# Substitutions in a minibinder against a Cytophagales DUF4296 protein

The site on this DUF4296 domain-containing protein from Cytophagales posed a problem of mixed chemistry. Its helices presented tyrosines, phenylalanines and methionines among acidic and basic side chains, so a binder had to cover nonpolar surface while leaving charged groups with either water or a partner. All structures and binding effects described here were predicted by computation, and none was measured in an experiment.

Target sequence: MRLIHPVNGRLERAMTMRTFLIIGLILFGCASKEAVPAGILTSEEMVEMYSEMYLAEEKVNRMGLPRDSAVKVFKIIERKVFEKTKVSDTVFRQSIHYYMDRPLEMEQIYTAVVDSLNLREQRTTVKSVKE

Starting sequence of the 71-residue minibinder: MKKFLAAFSPEVKKILAENPHYFAAIQKYYFAGDLEGLKQAFADLKEELTPEEQEHISKAEEKLVALVEAQ

Structure prediction before any mutation:
């Protein structure tokens, strides 16, 4: 009659958990940087998507369409933005909801979007002067 | 930004997140102080909403309009 306890399995789990915790503590300095959850865009990706959306709106506005037609055209261009950036609209919508509860991060994103659009306007102005 | 996002109830945040184009426009017009653009963006969003959703959105619009007018 052999009394084999499941103690070996528990000892291995306990050692693995301790080893994992020790490794986690060593990486604490690197992991202290905030990482966004899976399925959420980083701040930099949000800046790109917002910038593309505002540029798409400007493009449609320049067409001088009636409002109903402008909405339809924008939806086509919006789909092309998602295709170009390879960002799903589901991921983008989830990301917006995530940042709505994080005003400091949303402010940083919006400020960077404004700065990005100002640089593009500045380049356009310089190009117009040369021409 | 804190005042802007504080105008949104959880229901409004869900509606705006599902309509990112309108949220981006609302955000742009609010920070530009463009009251006419802000009201028009809200009007356009409401065309795509149920009456219940429209009521929630109208409450958020009132808050943002008051904040812009106070500037």
């Amino acid at each position: 009659m052999r009394l084999i306890h499941p103690v070996n399995g528990r000892l291995e789990r306990a050692m693995t958990m301790r080893t994992f915790l020790i490794i986690g503590l060593i990486l604490f300095g690197c992991a202290s940087k905030e990482a966004v959850p899976a399925g959420i865009l980083t701040s930099e990706e949000m800046v790109e998507m917002y910038s593309e959306m505002y540029l798409a709106e400007e493009k449609v506005n320049r067409m001088g369409l009636p409002r109903d037609s402008a909405v339809k055209v924008f939806k086509i261009i919006e789909r092309k933005v998602f295709e170009k950036t390879k960002v799903s609209d589901t991921v983008f919508r989830q990301s917006i909801h995530y940042y709505m509860d994080r005003p400091l991060e949303m402010e940083q994103i919006y400020t960077a979007v404004v700065d990005s659009l100002n640089l593009r306007e500045q380049r356009t102005t310089v190009k117009s002067v040369k021409e | 930004m804190k005042k802007f996002l504080a105008a949104f109830s959880p229901e409004v945040k869900k509606i705006l997140a599902e309509n990112p184009h309108y949220f981006a426009a609302i955000q742009k017009y609010y920070f530009a102080g463009d009251l006419e653009g802000l009201k028009q963006a809200f009007a356009d969003l409401k065309e795509e909403l149920t009456p219940e959703e429209q009521e929630h959105i109208s409450k958020a619009e009132e808050k943002l309009v008051a904040l812009v007018e106070a500037q």

In the starting design, the binder's N-terminus and first two helices lay against the target between Arg93 and Tyr110. Its third helix faced the target's aromatic residues, including Tyr50, Tyr54, Phe74 and Phe92, and its fourth formed salt bridges to the target's Arg67 and Lys75. Each mutant carried one substitution in the binder and was compared with the best design so far.

## Ala24Ile

Ala24, in the binder's third helix, rested against the target's Tyr50 and Tyr54, with a backbone hydrogen bond to the latter. Isoleucine was predicted to be advantageous and was carried forward. It gave up the Tyr54 interactions but kept Tyr50 and reached the target's Met53 and Phe92, probably filling nonpolar space that a methyl group left empty. Nearby, the binder's His21 gained a hydrogen bond to target Glu78.

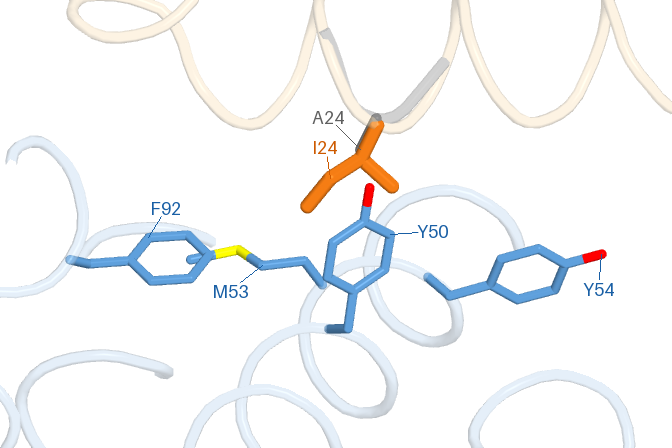
Ala24Ile, with the old side chain in gray, the new one in orange and target Tyr50, Met53, Tyr54 and Phe92 in blue. Each close-up shows one of several predicted models, with close polar atoms joined by dashes; a bond that most other predictions lack is treated as absent in the text.

## His21Met

His21, a turn earlier in the same helix, touched the target's Phe74 as well as Glu78. Methionine left the prediction essentially unchanged and was not kept. It touched both residues and added target Met53, so extra nonpolar contact may have offset the lost hydrogen bond.

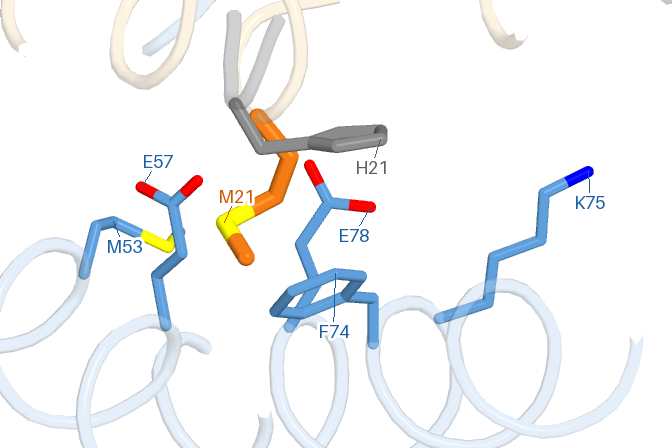
His21Met beside target Met53, Glu57, Phe74, Lys75 and Glu78.

## Leu5Arg

In the binder's first helix, Leu5 covered the target's Met100, Pro103 and Met106. The arginine mutant was predicted to bind more weakly and was set aside. Arg5 retained only Pro103, and the binder's Lys2 lost its own contact with that proline. A charged guanidinium group was probably a poor match for this nonpolar patch.

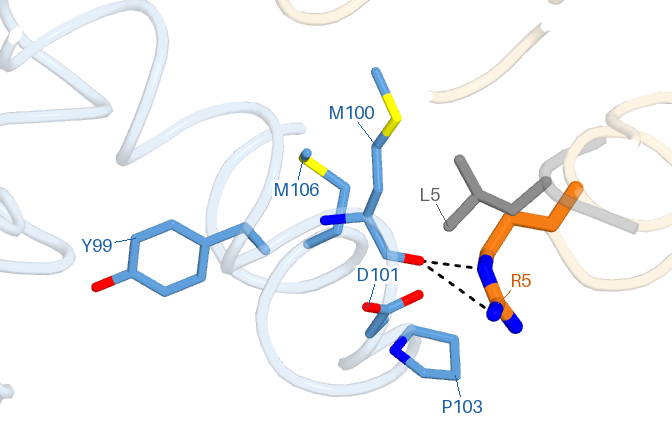
Leu5Arg with target Tyr99, Met100, Asp101, Pro103 and Met106.

## His21Gly

Glycine removed the side chain with which the binder's His21 met target Phe74 and Glu78. The substitution was predicted to be harmless, though it offered no gain and was not adopted. Only a backbone hydrogen bond to Glu78 remained, suggesting that the histidine's packing had contributed little.

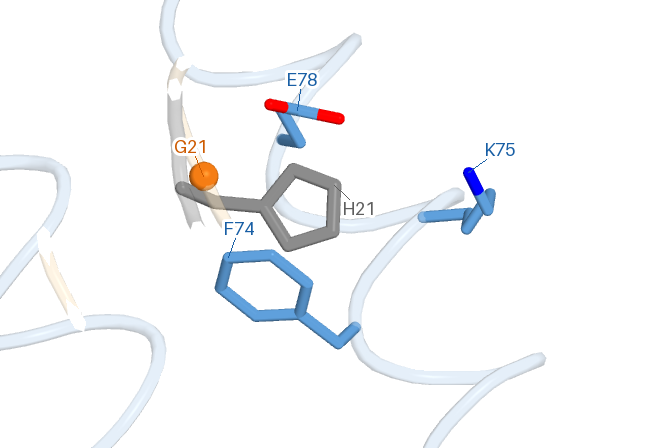
His21Gly near target Phe74, Lys75 and Glu78.

## Phe23Gly

The ring of Phe23, in the binder's third helix, lay across the target's Ile96, Met100 and Met106. Replacing it with glycine was predicted to be damaging, and phenylalanine stayed. Gly23 made no lasting contact, and the binder's Gln27 lost its hydrogen bond and packing with target Tyr50. The likely cost was uncovered hydrophobic surface, perhaps compounded by glycine's tendency to loosen a helix.

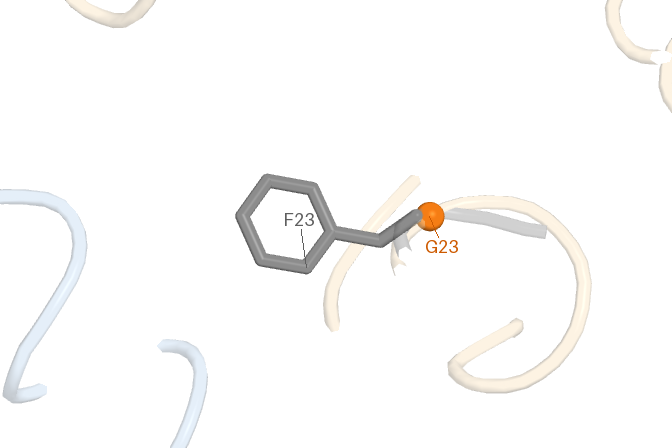
Phe23Gly, with the earlier binder superimposed on the new pose.

## Lys28Asp

Lys28, further along the third helix, leaned on the target's Tyr54 and paired with its Glu57 and Glu58. Reversing the charge with aspartate came out about level in the prediction, so lysine was retained. The binder shifted, and Asp28 kept Tyr54 while forming a salt bridge to target Arg10 and a hydrogen bond to target Tyr110. These new partners may have compensated for the old salt bridges and for contacts lost by the binder's Leu16 and His21.

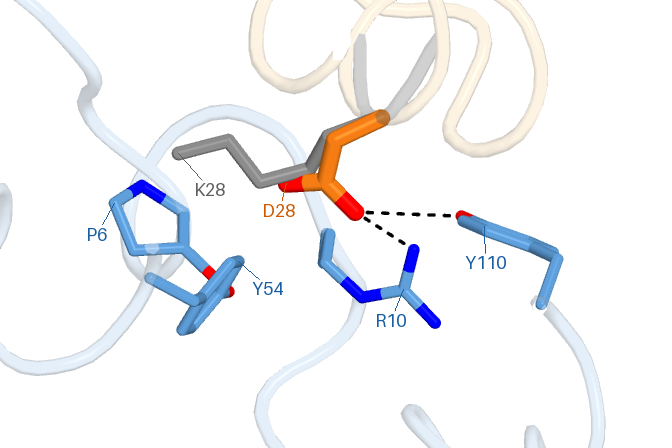
Lys28Asp with target Pro6, Arg10, Tyr54 and Tyr110, the earlier binder overlaid on the new pose.

## Gln27Phe

The binder's Gln27, also in the third helix, packed against target Tyr50 and Tyr110 and was hydrogen-bonded to Tyr50. The phenylalanine mutant came out behind in the prediction and was dropped. Its ring touched the target's Met106 and Tyr110 but no longer engaged Tyr50. In this design, the new nonpolar contact apparently did not repay that loss.

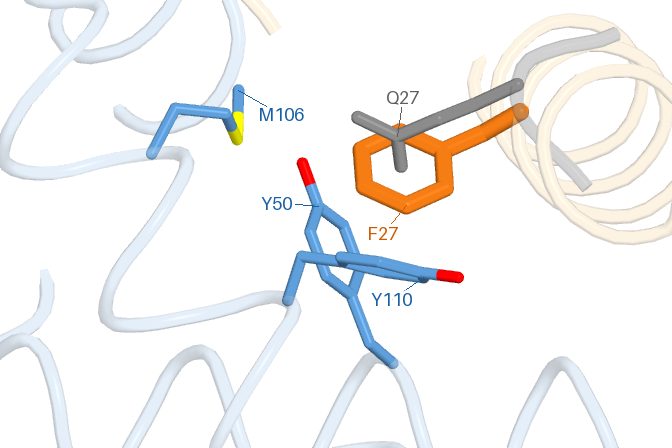
Gln27Phe among target Tyr50, Met106 and Tyr110.

## His21Arg

Arginine replaced the binder's His21, which still contacted target Phe74 and hydrogen-bonded to target Glu78. This substitution was predicted to be helpful, and Ala24Ile/His21Arg became the best design so far. Arg21 touched only Phe74, and salt bridges disappeared between binder Lys28 and target Glu57 and between binder Glu48 and target Lys75. The contacts did not explain the gain, although arginine's greater helix propensity or longer-range attraction to the target's glutamates could have contributed.

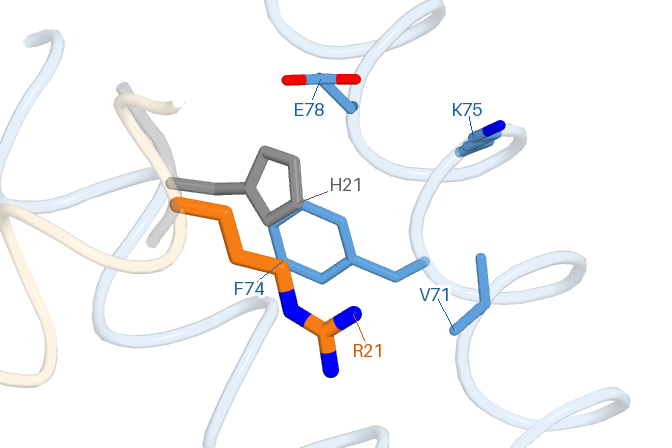
His21Arg beside target Val71, Phe74, Lys75 and Glu78.

## Ile24His

The binder's Ile24 sat against target Tyr50, Met53 and Phe92. Histidine in its place was predicted to be harmful and was not kept. It touched the target's Tyr50 and Tyr54 but missed Met53 and Phe92, and the hydrogen bond from binder Gln27 to Tyr50 was lost. A flat, polar ring seemed less suited to this space than an aliphatic chain.

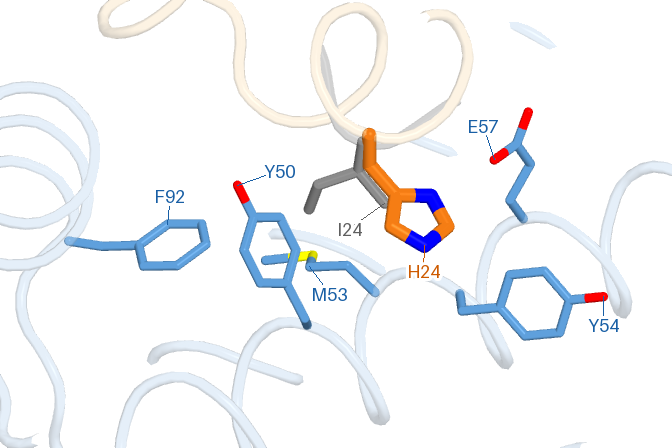
Ile24His with target Tyr50, Met53, Tyr54, Glu57 and Phe92.

## Gln27Phe revisited

With Arg21 now in the binder, phenylalanine again replaced Gln27, which hydrogen-bonded to target Tyr50 and touched target Tyr110. This time it was predicted to be tolerated, without displacing the best design so far. The ring met the target's Met106 and Tyr110 as before, while binder Lys28 gained salt bridges to target Glu57 and Glu58. These may have balanced the missing hydrogen bond and some packing lost at binder positions 16, 23 and 24. The cost of a substitution thus appeared to depend on its background.

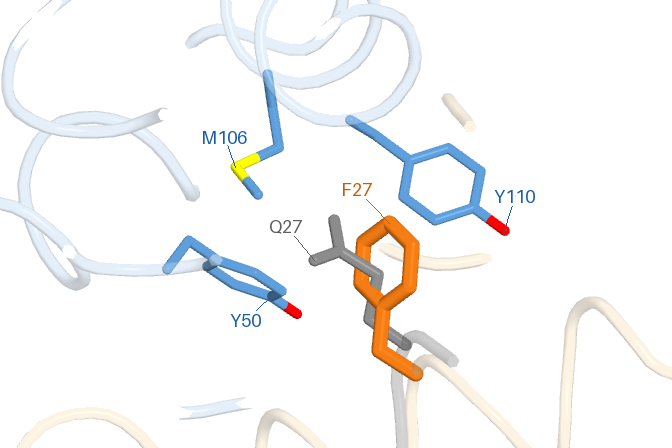
Gln27Phe with target Tyr50, Met106 and Tyr110.

## Ala17Ser

Ala17, in the binder's second helix, touched the target's His97. Serine made no appreciable difference to the prediction, and alanine remained. Ser17 kept His97 and also reached target Ile96. There seemed to be room for a hydroxyl group, but it found no hydrogen-bond partner on the target.

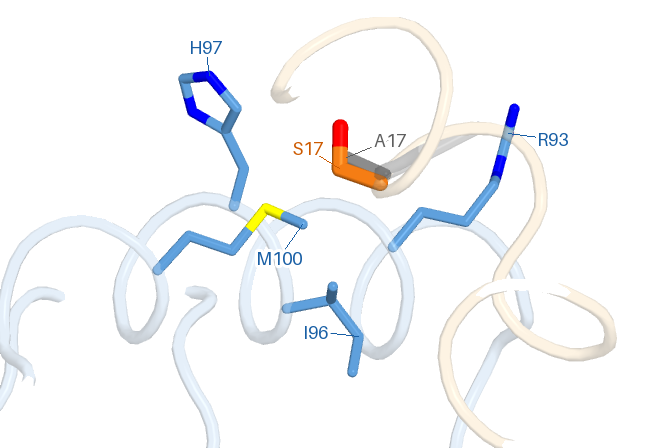
Ala17Ser facing target Arg93, Ile96, His97 and Met100.

## Leu16Val

The adjacent binder residue, Leu16, rested on target Met100. Shortening it to valine was predicted to be harmless but no improvement, so leucine stayed. Val16 still reached Met100, which suggested that a smaller aliphatic group was enough for this contact.

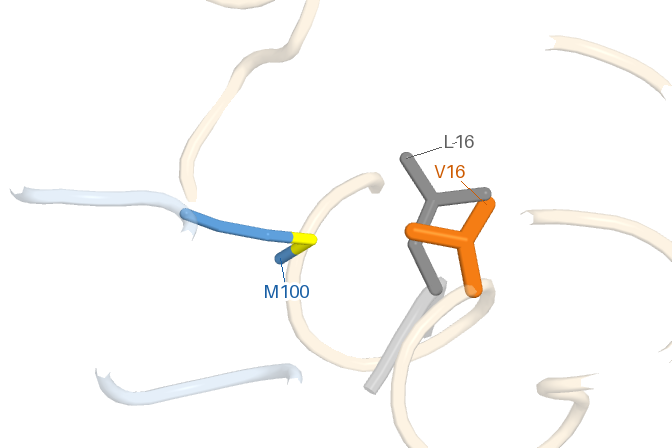
Leu16Val next to target Met100.

## Arg21Pro

Near the start of the binder's third helix, Arg21 contacted only target Phe74. The proline mutant was predicted to bind more weakly and was discarded. Pro21 touched the target's Phe74 and Glu78, and the salt bridges to its Glu57 and Lys75 returned, so the contacts again failed to account for the outcome. A second proline directly after the binder's Pro20 may have strained the backbone, or the mutant may simply have lost whatever arginine supplied.

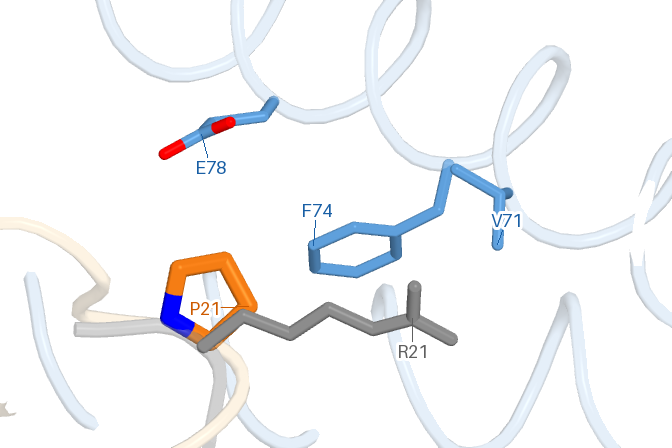
Arg21Pro near target Val71, Phe74 and Glu78.

## Leu5Val

Valine replaced the binder's Leu5 over target Met100, Pro103 and Met106. The prediction was about the same, and leucine was retained. Like arginine before it, Val5 touched only Pro103. Since the two lost the same methionine contacts but fared differently, arginine's penalty more likely arose from its charge or length than from those losses alone.

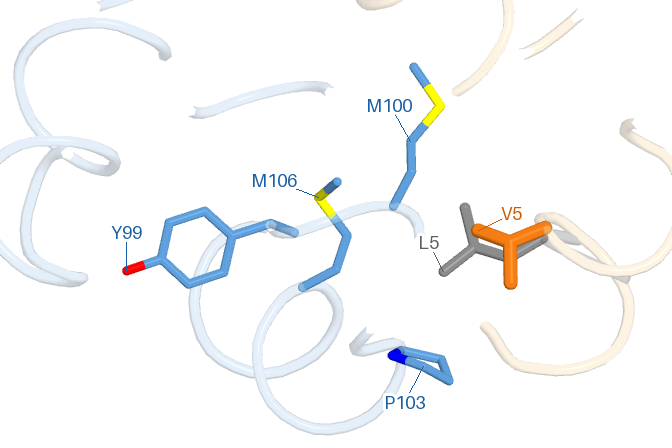
Leu5Val with target Tyr99, Met100, Pro103 and Met106.

## Ile24Ser

Serine put a small polar group where the binder's Ile24 met target Tyr50, Met53 and Phe92. This mutant came out behind in the prediction and went no further. Ser24 reverted to the original alanine's contacts, the target's Tyr50 and Tyr54 with a backbone hydrogen bond to Tyr54, and binder Gln27 lost its hydrogen bond to Tyr50. As with histidine, failure to reach Met53 and Phe92 was a plausible cause.

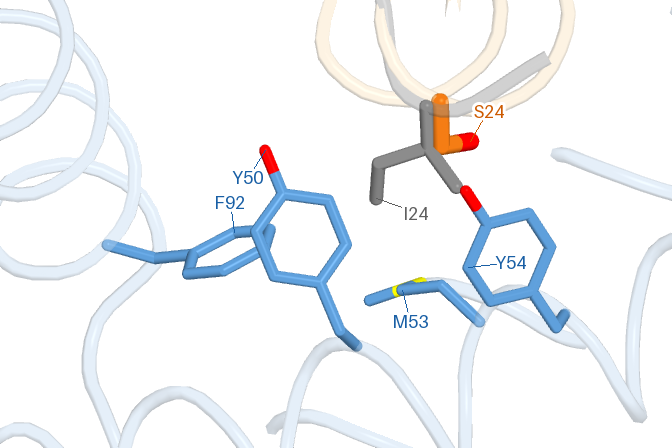
Ile24Ser among target Tyr50, Met53, Tyr54 and Phe92.

## Ala17Asn

Asparagine was placed at the binder's Ala17, whose only partner was target His97. It was predicted to be severely damaging, and alanine was kept. Asn17 still packed against His97 and added a hydrogen bond to its backbone, but the neighboring binder residue, Glu18, lost its salt bridge to target Arg93. Given that serine was tolerated, the bulkier amide may have disturbed a close approach between the helices, although the contacts did not fully explain so large an effect.

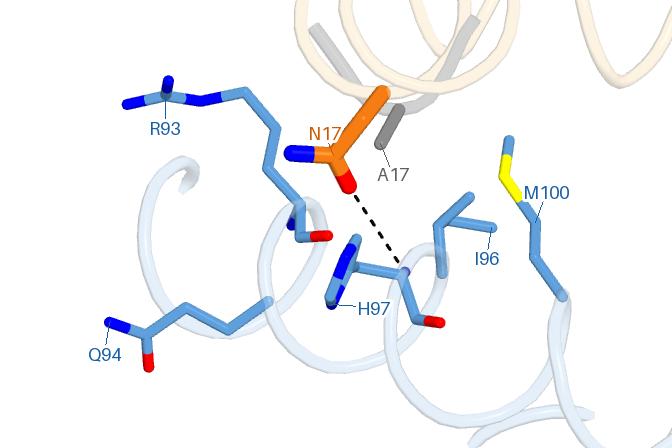
Ala17Asn facing target Arg93, Gln94, Ile96, His97 and Met100.

## Ile24Met

The binder's branched Ile24, in contact with target Tyr50, Met53 and Phe92, was exchanged for unbranched methionine. The mutant was predicted to bind more tightly and became the best design so far. Met24 held all of isoleucine's partners and recovered the packing and backbone hydrogen bond with target Tyr54. Its length and flexibility probably let it combine interactions that alanine and isoleucine had each made only in part.

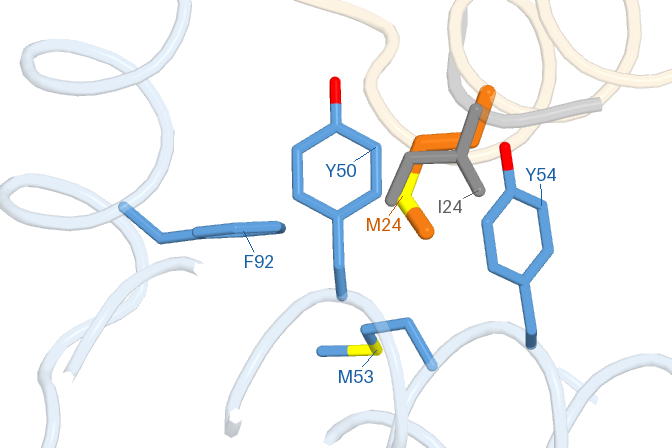
Ile24Met with target Tyr50, Met53, Tyr54 and Phe92.

## Phe23Tyr

Tyrosine added a hydroxyl group to the binder's Phe23, which covered target Ile96, Met100 and Met106. The substitution was predicted to be neutral and was not adopted. Tyr23 kept Ile96 and Met100 but lost Met106, and binder Leu16 no longer touched Met100. Set beside the glycine mutant, this suggested that retaining a large ring mattered more than its exact contacts.

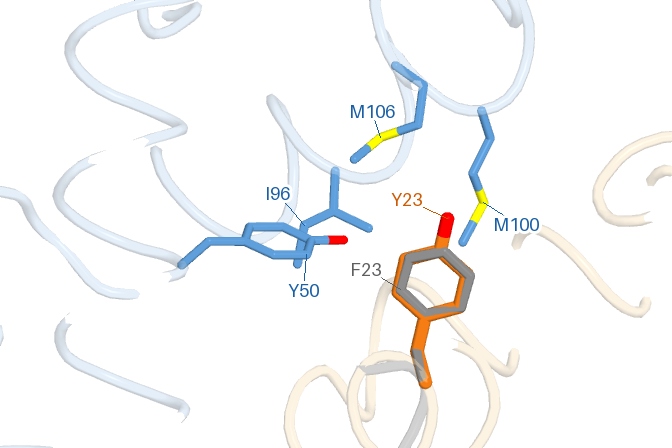
Phe23Tyr beside target Tyr50, Ile96, Met100 and Met106.

## The final design

The best design overall was His21Arg/Ala24Met, which came out far ahead of the starting design in the prediction and had a confidently modelled interface. Both substitutions lay in the third helix.

Final sequence: MKKFLAAFSPEVKKILAENPRYFMAIQKYYFAGDLEGLKQAFADLKEELTPEEQEHISKAEEKLVALVEAQ

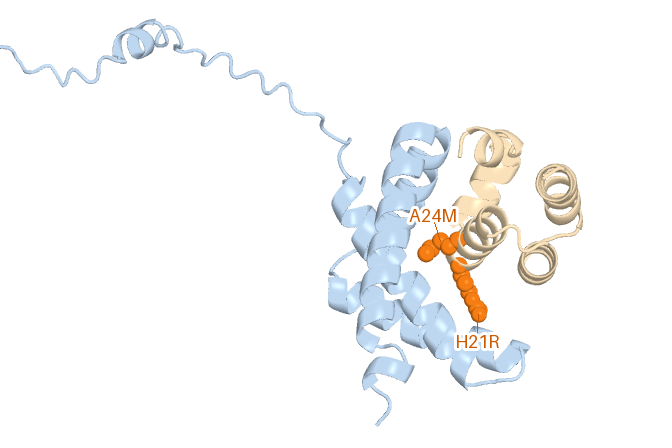
The final complex, with the target in pale blue, the binder in pale orange and the side chains of His21Arg/Ala24Met as orange spheres.

## What the target wants from a binder

The predictions favored a long nonpolar side chain at binder position 24, facing the target's Tyr50, Met53, Tyr54 and Phe92. Methionine led isoleucine, which led alanine, serine and histidine. They also favored an aromatic ring at binder position 23, over target Ile96 and Met100, and accepted either leucine or valine at positions 5 and 16. Arginine was preferred at position 21, for reasons the contacts did not reveal. Position 17 suited a small residue, alanine or serine, and glutamine was the safer choice at position 27, where it could hydrogen-bond to target Tyr50.

In the binder, the predictions argued against arginine at position 5, proline at 21, glycine at 23, the polar residues tried at 24 and, most strongly, asparagine at 17. Individual salt bridges and hydrogen bonds were unreliable guides, since charge reversal at position 28 was tolerated and an added hydrogen bond at position 17 accompanied the largest setback. The more consistent predicted preference was for well-fitted nonpolar side chains over the target's methionines and aromatic rings.